Antibody replacements against YabP

The target is sporulation protein YabP from Eubacteriales: MFNLDIKDDSVSITGITSVGDVNDKTVSVKLKDRSLLVSGSNLSVTKLDVEQGTLFATGKVSQVKFGAGKGAEGFLKKLVK

The starting antibody Fv, numbered sequentially along each chain, is: VH: QVQLVESGGGLVKPGGSLRLSCAASGFTFSDFSMSWVRQAPGKGLEWVGRIKTKANSYTTDYAAPVKGRFTFSRDDSKNTLYLQMSSLKTEDTALYYCTTDPGSLDFDKGEFQYWGQGTLVTVSS VL: DIQMTQSPSSLSASVGDRVTITCRASQSDIGLVNWYQQKPGKAPKFLIYAQHILIGGVPSRFRGSGSGTDFTLTISSLQPEDFATYYCQQISRKSRTFGQGTKVEIK

Co-folded model of the target and the binder:
Amino acid sequence: MFNLDIKDDSVSITGITSVGDVNDKTVSVKLKDRSLLVSGSNLSVTKLDVEQGTLFATGKVSQVKFGAGKGAEGFLKKLVK
Amino acid sequence: QVQLVESGGGLVKPGGSLRLSCAASGFTFSDFSMSWVRQAPGKGLEWVGRIKTKANSYTTDYAAPVKGRFTFSRDDSKNTLYLQMSSLKTEDTALYYCTTDPGSLDFDKGEFQYWGQGTLVTVSS
Amino acid sequence: DIQMTQSPSSLSASVGDRVTITCRASQSDIGLVNWYQQKPGKAPKFLIYAQHILIGGVPSRFRGSGSGTDFTLTISSLQPEDFATYYCQQISRKSRTFGQGTKVEIK
Repeated sequence: MFNLDIKDDSVSITGITSVGDVNDKTVSVKLKDRSLLVSGSNLSVTKLDVEQGTLFATGKVSQVKFGAGKGAEGFLKKLVK
Repeated sequence: QVQLVESGGGLVKPGGSLRLSCAASGFTFSDFSMSWVRQAPGKGLEWVGRIKTKANSYTTDYAAPVKGRFTFSRDDSKNTLYLQMSSLKTEDTALYYCTTDPGSLDFDKGEFQYWGQGTLVTVSS
Repeated sequence: DIQMTQSPSSLSASVGDRVTITCRASQSDIGLVNWYQQKPGKAPKFLIYAQHILIGGVPSRFRGSGSGTDFTLTISSLQPEDFATYYCQQISRKSRTFGQGTKVEIK
């Protein structure tokens, strides 16, 4: 359903149904049945395809959190706080 | 320098046909899905449809008001996008922009959505 | 299918003001929302990709935000060159829907 591939200086995500907050410290997305928050430094989204549900970002990942599917937007905001 | 240059606009009577072209340069045209967007005089932007790349089998999607009347095609060897219009109506009167499709972003291929200057189509009796 | 309701349809503001423009989608799970600036007689200019991502060369005073059905474009300190009409656009797998536009006029 989804893949998350973290390398030393990048992150790739597949299976995205929607995109939430994106900045140099966070990338948040909704997957089919859960939410995903990637935290790090110097994150920069350089590829995004809405039809394939794919995202690629450069930067250093420090943390990955998953959230509940229902109410994912509110849950993602709670995780960030 | 990226350029998209539309041509083929003009005056046509209702029920008529017209073919628009969009010549692309300054980027790898074959890597981009392409869209047409129109703007009636004094009005807002309206998406007309898009055509994907060869890798996606050149599939097309059209906005409801033009479906069945408009056909998109492209010639990657000539870096040219085409819009064939038929059964034209007065509500099709607009400036027609050629643009790259915003369905994907890939900074390795180019970071900007590129827009032409538009070609005017007037459908009037 | 998806409608994007943009508000206000027009506004007047002074240089230095904070300006906020909103778009509301008729459905949730609409994929992405982009923002464009258009000056009279010119083609639209891409500002914001996917709610938040500033396009290269766009001043940092522009900020996009939102998710679900509610999206905003904020200009933190309006400049004379920001006089324009702004459009939001929903991007889904098969459709692209523009809001009706917001004309920003300076006093």

All structures and effects on binding described here come from computer prediction, not from laboratory measurement.

Problem. How does a mutant with heavy Gly103→Ser and heavy Phe107→Arg, both in CDR-H3, compare with the starting design?

Solution. The two are about level by the score, so the start remains the running best. Heavy Ser103 keeps the backbone hydrogen bond to target Val50 and adds contact with target Glu51. Heavy Arg107, like phenylalanine, rests against target Thr46 and bonds to its backbone. These bonds use main-chain atoms, which may explain the tolerance.

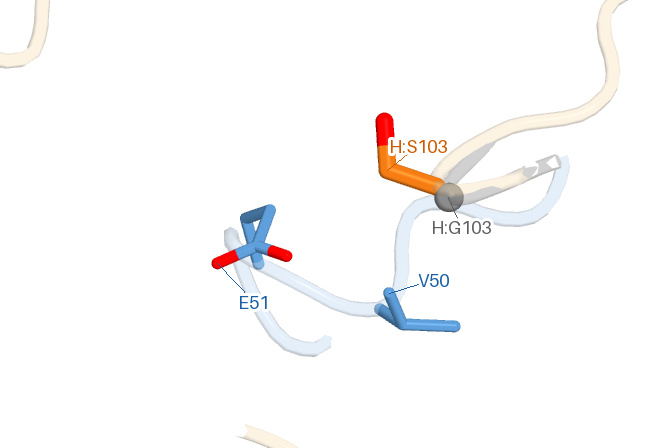
Heavy Gly103→Ser beside target Val50 and Glu51, with the old side chain gray, the new one orange and target residues blue. Each close-up shows one of several predicted models, with close polar atoms joined by dashes; the text goes by what most predictions agree on, which may be fewer bonds.

Problem. What follows from light Asp29→Tyr in CDR-L1 with light Arg96→Tyr in CDR-L3?

Solution. The mutant is inferior by the score and is dropped. Light Asp29 forms a salt bridge with target Lys30, which neutral tyrosine cannot reproduce, while light Arg96 only grazes target Glu51. Losing the bridge is a plausible cost, but the mutant's placement is too uncertain to confirm it.

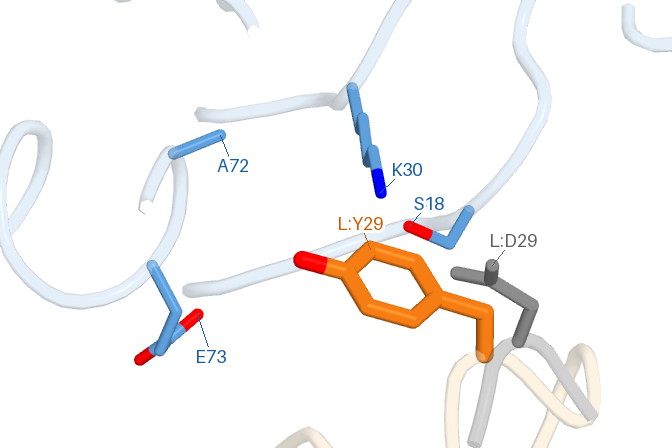
Light Asp29→Tyr, overlaid on the earlier design's pose, near target Ser18, Lys30, Ala72 and Glu73.

Problem. What happens with heavy Gly103→Trp and light Leu32→Tyr, in CDR-L1?

Solution. This pair is far inferior by the score, and no reliable binding arrangement emerges. In the running best, heavy Gly103 bonds to the backbone of target Val50, and light Leu32 nestles against target Val19, Leu48 and Val50. Either large ring might crowd this region.

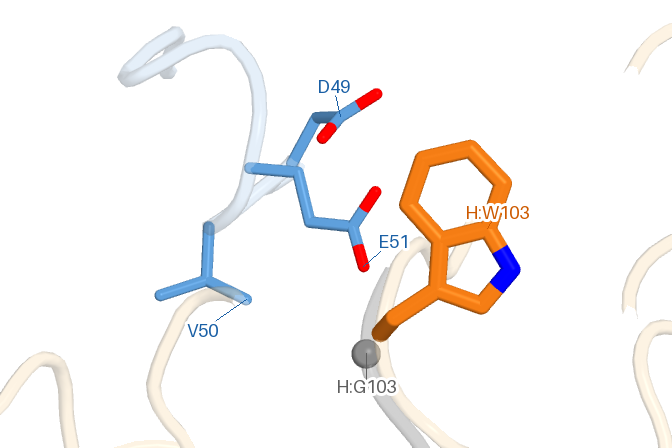
Heavy Gly103→Trp with target Asp49, Val50 and Glu51.

Problem. How do the CDR-H3 neighbors heavy Ser104→Asn and Leu105→Arg fare?

Solution. By the score they are inferior to the running best. Heavy Ser104 originally touches target Asp49, and heavy Leu105 makes a backbone hydrogen bond with target Leu48. A charged arginine may suit that nonpolar neighbor poorly, though the new contacts cannot be modelled with confidence.

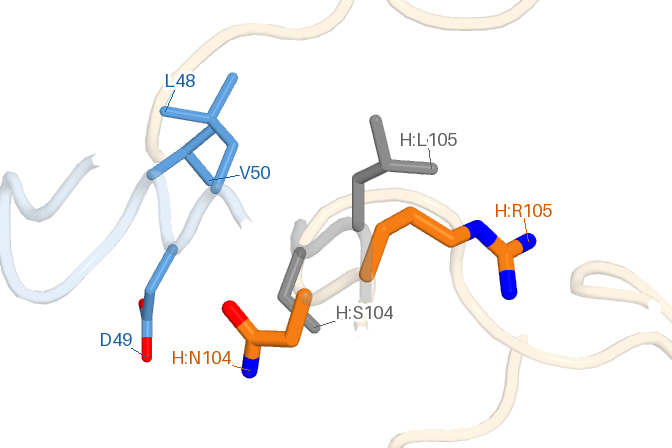
Heavy Ser104→Asn and Leu105→Arg alongside target Leu48, Asp49 and Val50.

Problem. Where does heavy Gly103→Asp with light Arg93→Asn, in CDR-L3, stand?

Solution. It is far inferior by the score, with an unresolved pose. Light Arg93 donates a hydrogen bond to the backbone of target Glu51, and the shorter asparagine may not reach. Heavy Asp103 would also bring negative charge toward that glutamate. Either could contribute.

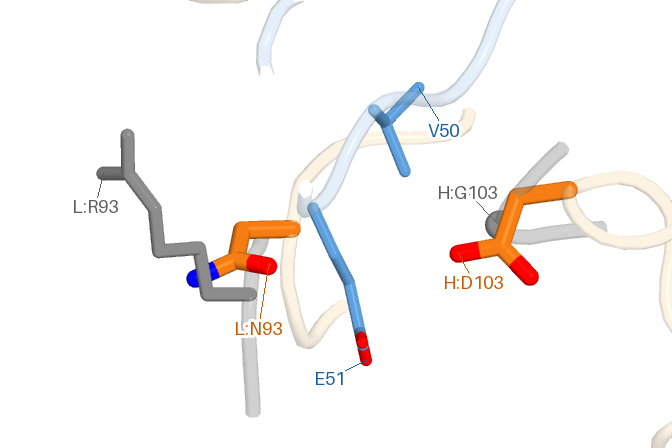
Heavy Gly103→Asp and light Arg93→Asn near target Val50 and Glu51.

Problem. What is the effect of heavy Asp106→Phe, in CDR-H3, with light Arg96→Gly?

Solution. The score marks this mutant as far inferior. Heavy Asp106 lies against target Lys47, where an acid is a natural partner and phenylalanine offers no complementary charge. Glycine at light 96 removes a slight contact with target Glu51 and could loosen its loop. Without a dependable pose, both explanations are tentative.

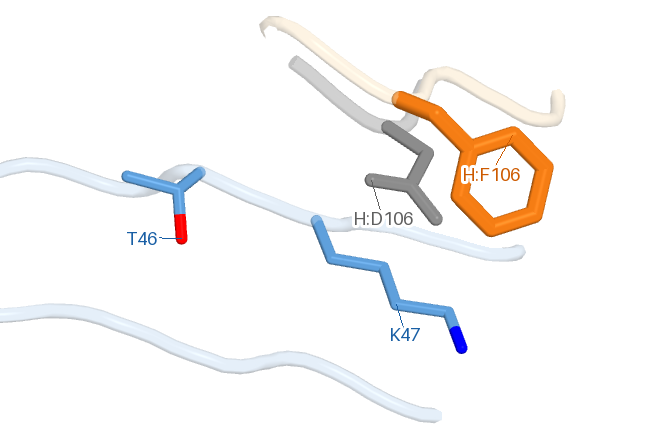
Heavy Asp106→Phe beside target Thr46 and Lys47.

Problem. How does heavy Phe107→Ile perform with the framework replacement light Tyr49→Phe?

Solution. The score is essentially unchanged, and the running best stays. Heavy Ile107 preserves both the backbone bond and the packing with target Thr46. Light Phe49 meets target Leu48 just as tyrosine does. In this pose, neither the ring at heavy 107 nor the hydroxyl at light 49 seems essential.

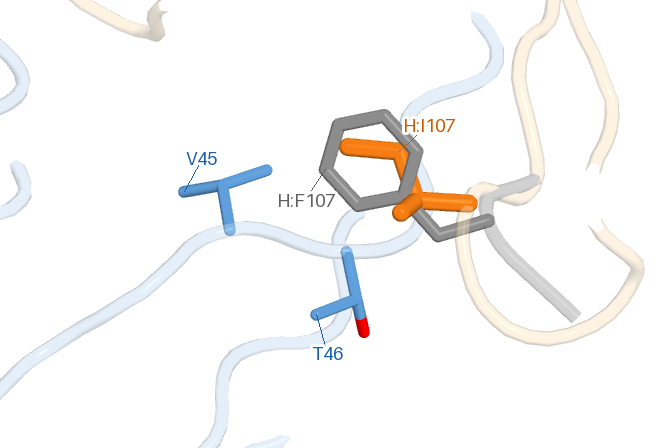
Heavy Phe107→Ile next to target Val45 and Thr46.

Problem. What results from heavy Leu105→His and heavy Asp108→Gly, both in CDR-H3?

Solution. The result is inferior by the score. Heavy His105 retains the backbone bond to target Leu48. Heavy Gly108, however, gives up aspartate's packing and salt bridge with target Lys47 and only brushes target Thr46. Heavy Asp101 also ends up near target Glu51, a like charge. Poorer electrostatics is a likely cause, although histidine may share responsibility.

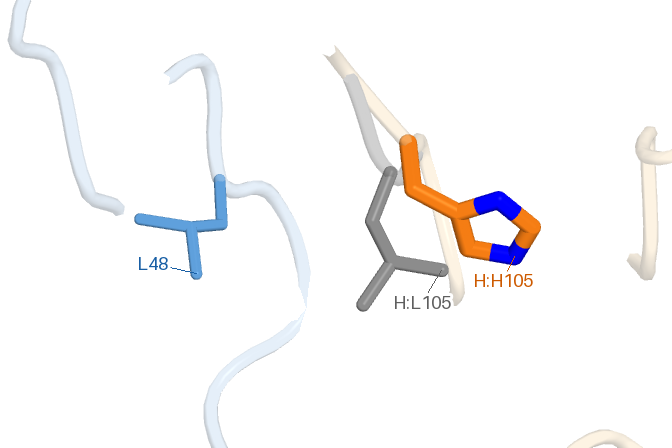
Heavy Leu105→His with target Leu48.

Problem. How does the combination of heavy Phe107→Asn and light Leu32→Glu compare?

Solution. It is far inferior by the score and cannot be placed reliably on the target. Glutamate would put a charge where light Leu32 meets the nonpolar target Val19, Leu48 and Val50, and burying an unpaired charge is costly. That is the likelier problem, since heavy 107, beside target Thr46, has accepted quite different side chains.

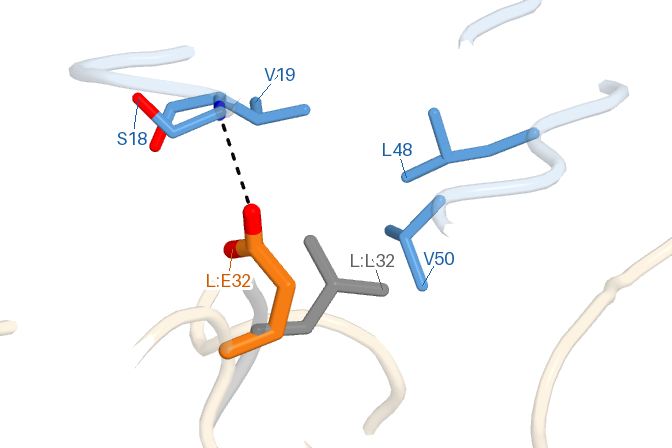
Light Leu32→Glu among target Ser18, Val19, Leu48 and Val50.

Problem. And what of heavy Phe107→Tyr with light Leu32→Thr?

Solution. This mutant is inferior by the score, leaving the start as the running best. Heavy Tyr107 keeps both interactions with target Thr46. Light Thr32 still touches target Val19 but loses Leu48 and Val50, which suggests that it is too short and polar to cover the patch.

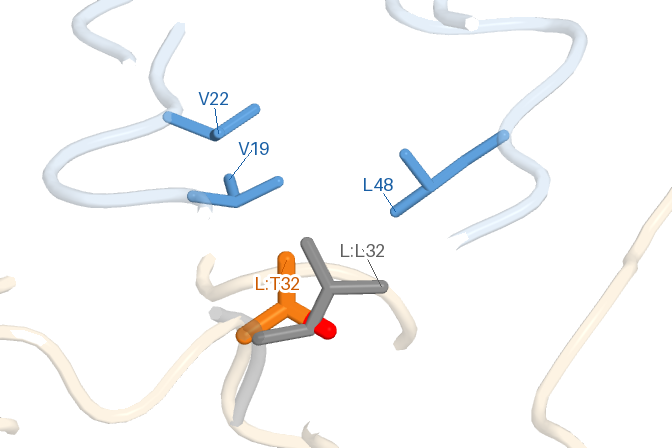
Light Leu32→Thr near target Val19, Val22 and Leu48, with the earlier binder overlaid on the new pose.

Problem. What do light Tyr49→Arg and light Arg93→His do together?

Solution. Together they are far inferior by the score. Arginine replaces a ring that rests on target Leu48 with a flexible, charged group, and histidine shortens the side chain that reaches the backbone of target Glu51. Both contacts may suffer, but the predicted complex is too uncertain to tell.

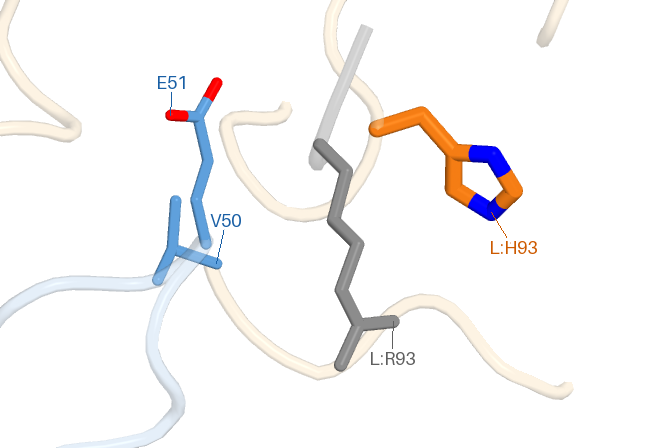
Light Arg93→His, superimposed on the earlier design's pose, near target Val50 and Glu51.

Problem. How does light Ile53→Phe, in CDR-L2, fare alongside light Arg96→Tyr?

Solution. The mutant is superior by the score and becomes the running best, carrying both replacements forward. Light Ile53 touches target Val22 and Val45, whereas the broader phenylalanine also covers Asn23 and Ser44. Light Tyr96 has no consistent target contact.

Other contacts shift too. Light Tyr49 leaves target Leu48 to lie against target Val45 and hydrogen-bond to its backbone. Light Leu32 loses target Val50, and heavy Ser104 eases away from target Asp49. The ring's wider coverage plausibly drives the gain, but an indirect effect of light Tyr96 cannot be excluded.

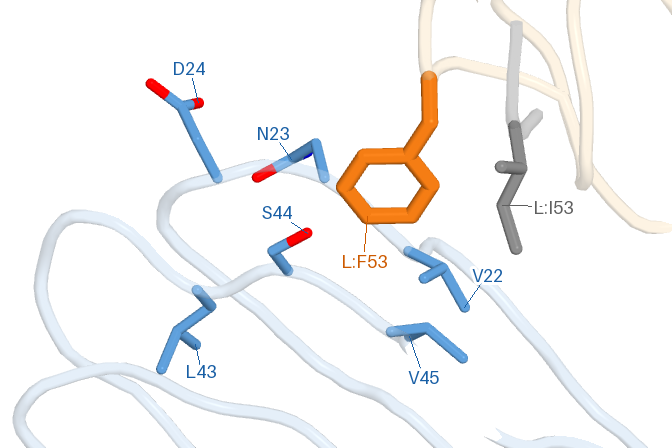
Light Ile53→Phe with target Val22, Asn23, Asp24, Leu43, Ser44 and Val45.

Problem. On this running best, what comes of heavy Ser104→Asp and light Leu32→Phe?

Solution. By the score, the mutant is far inferior. Heavy Asp104 presses against target Asp49, pairing like charges where serine makes only faint contact. Light Phe32 adds target Val50 to its contacts with Val19 and Leu48, but light Ile30 loses its backbone bond to target Val19 and its contact with Val50. Light Tyr49 slips from target Val45 back to Leu48. New contacts from light Gln51 to target Val19 and light His52 to target Asp21 apparently cannot offset the repulsion and rearrangement.

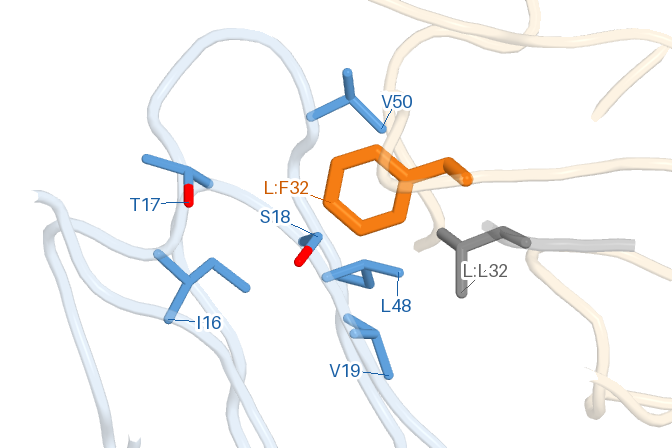
Light Leu32→Phe amid target residues including Val19, Leu48 and Val50.

Problem. What is the outcome of heavy Ser104→Phe with heavy Leu105→Ile?

Solution. This pair is superior by the score, and both replacements enter the running best. Heavy Phe104 lies against target Asp49, which serine scarcely reaches, while heavy Ile105 preserves the backbone bond to target Leu48. A broad, uncharged ring probably adds contact without the repulsion an acid brings. Isoleucine may also help, since β-branched residues favor an extended backbone.

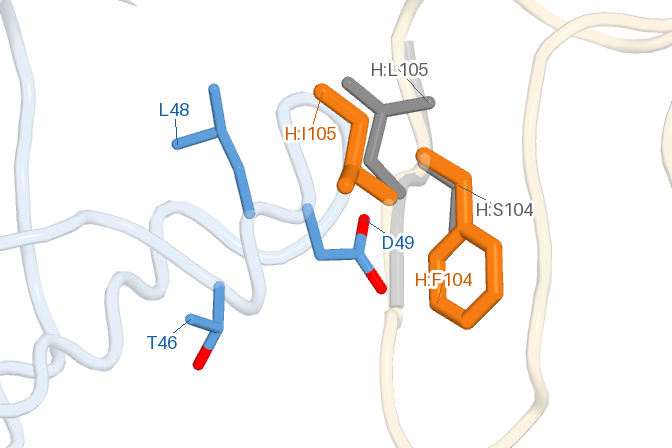
Heavy Ser104→Phe and Leu105→Ile beside target Thr46, Leu48 and Asp49.

Problem. How does heavy Gly103→Ser behave with light Gly31→Leu, in CDR-L1?

Solution. The mutant is far inferior by the score and is set aside. Heavy Ser103 keeps its backbone bond to target Val50 and now also touches that residue. Light Leu31 contacts the same valine, whereas glycine only skims target Val19. Light Leu32 trades target Val19 for Val50, and light Ile30 loses both Val50 and its backbone bond to Val19. The added bulk seems to dislodge CDR-L1. Serine's earlier tolerance points toward leucine, although that was in a different background.

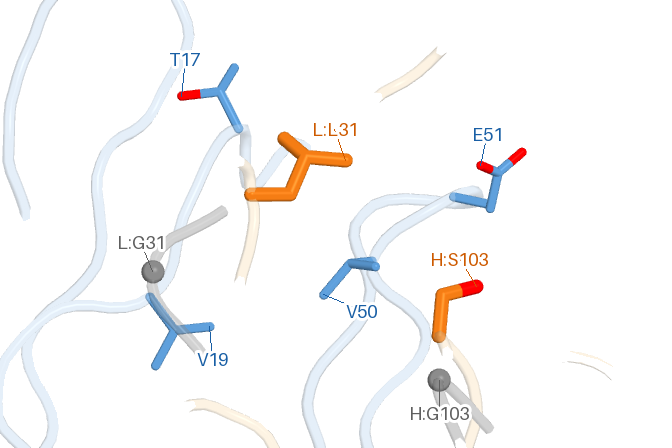
Heavy Gly103→Ser and light Gly31→Leu near target Thr17, Val19, Val50 and Glu51.

Problem. Where do heavy Gly103→Glu and light Arg93→Leu leave the design?

Solution. They leave it far inferior by the score, with no trustworthy pose. In the running best, light Arg93 now hydrogen-bonds to the backbone of target Thr17, which a leucine side chain cannot do. Glutamate at heavy 103 would add bulk and negative charge near target Val50 and Glu51. The two effects cannot be separated.

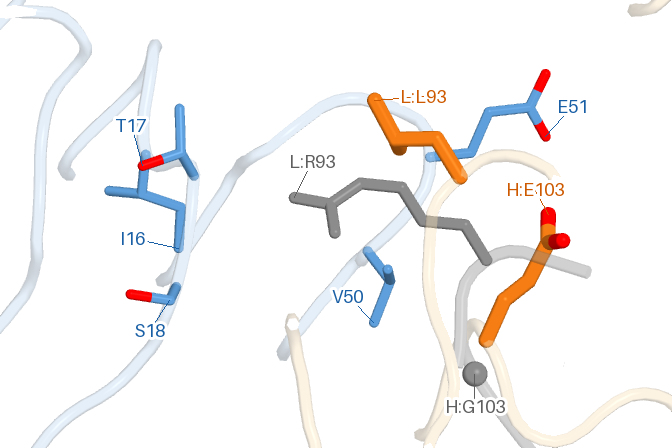
Heavy Gly103→Glu and light Arg93→Leu with target Ile16, Thr17, Ser18, Val50 and Glu51.

Problem. What happens when heavy Gly103→Ser accompanies light His52→Lys, in CDR-L2?

Solution. The score rates the mutant far inferior, and its placement is uncertain. Light His52 rests against target Asn23, and flexible lysine may replace that ring poorly. Serine might also fit less well beside target Val50 than it did in the starting design. The contacts do not settle the cause.

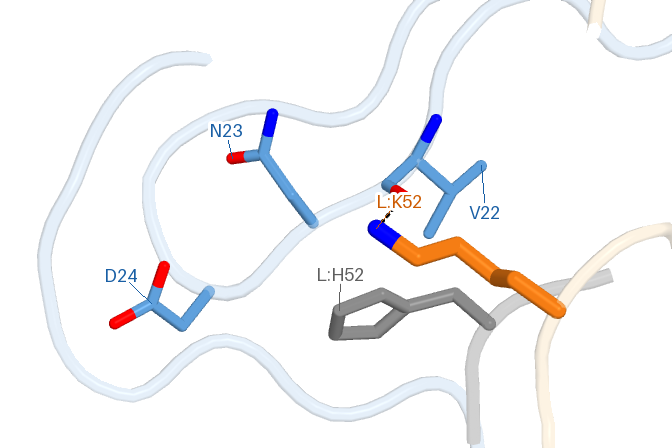
Light His52→Lys beside target Val22, Asn23 and Asp24.

The overall best design carries heavy Ser104→Phe and Leu105→Ile with light Ile53→Phe and Arg96→Tyr. It is far superior to the start by the score, and its predicted interface is moderately confident.

Its sequence is: VH: QVQLVESGGGLVKPGGSLRLSCAASGFTFSDFSMSWVRQAPGKGLEWVGRIKTKANSYTTDYAAPVKGRFTFSRDDSKNTLYLQMSSLKTEDTALYYCTTDPGFIDFDKGEFQYWGQGTLVTVSS VL: DIQMTQSPSSLSASVGDRVTITCRASQSDIGLVNWYQQKPGKAPKFLIYAQHFLIGGVPSRFRGSGSGTDFTLTISSLQPEDFATYYCQQISRKSYTFGQGTKVEIK

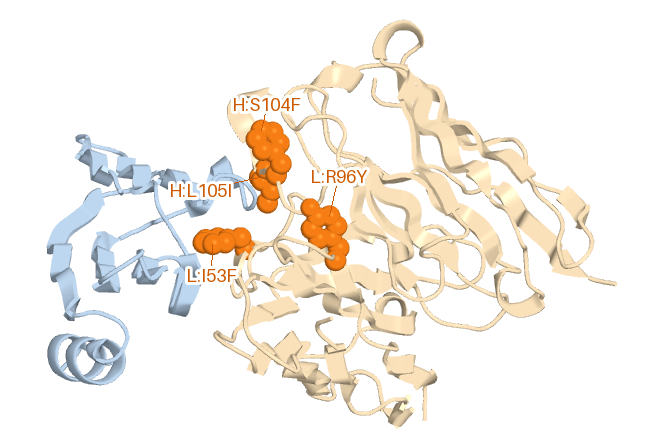
The whole final complex, with the target pale blue, the binder pale orange and side chains that differ from the start as orange spheres.

Against YabP, the predictions favor a CDR-H3 that runs along the target's strand, with heavy 103, 105 and 107 making backbone bonds to target Val50, Leu48 and Thr46. Glycine is the safest choice at heavy 103, isoleucine or leucine suits heavy 105, and heavy 107 accepts varied side chains. Heavy 104 appears to prefer an uncharged ring against target Asp49. The favored designs also match charges, with heavy Asp106 and Asp108 at target Lys47, and heavy Arg50 and Lys52 at target Glu51.

On the light chain, the predictions favor leucine at 32 against target Val19 and Leu48, and glycine at 31, which seems to let light Ile30 bond to the target's Val19 backbone. Light Phe53 covers target Val22, Asn23, Ser44 and Val45, flanked by light Tyr49 and His52, while light Arg93 reaches the target backbone at Thr17.

Since the replacements come in pairs, individual blame remains an inference. Even so, the predictions argue against acids near target Asp49 and Glu51, bulk at heavy 103 or light 31, polar or aromatic replacements at light 32, and removal of the partners of target Lys47 or the arginine at light 93.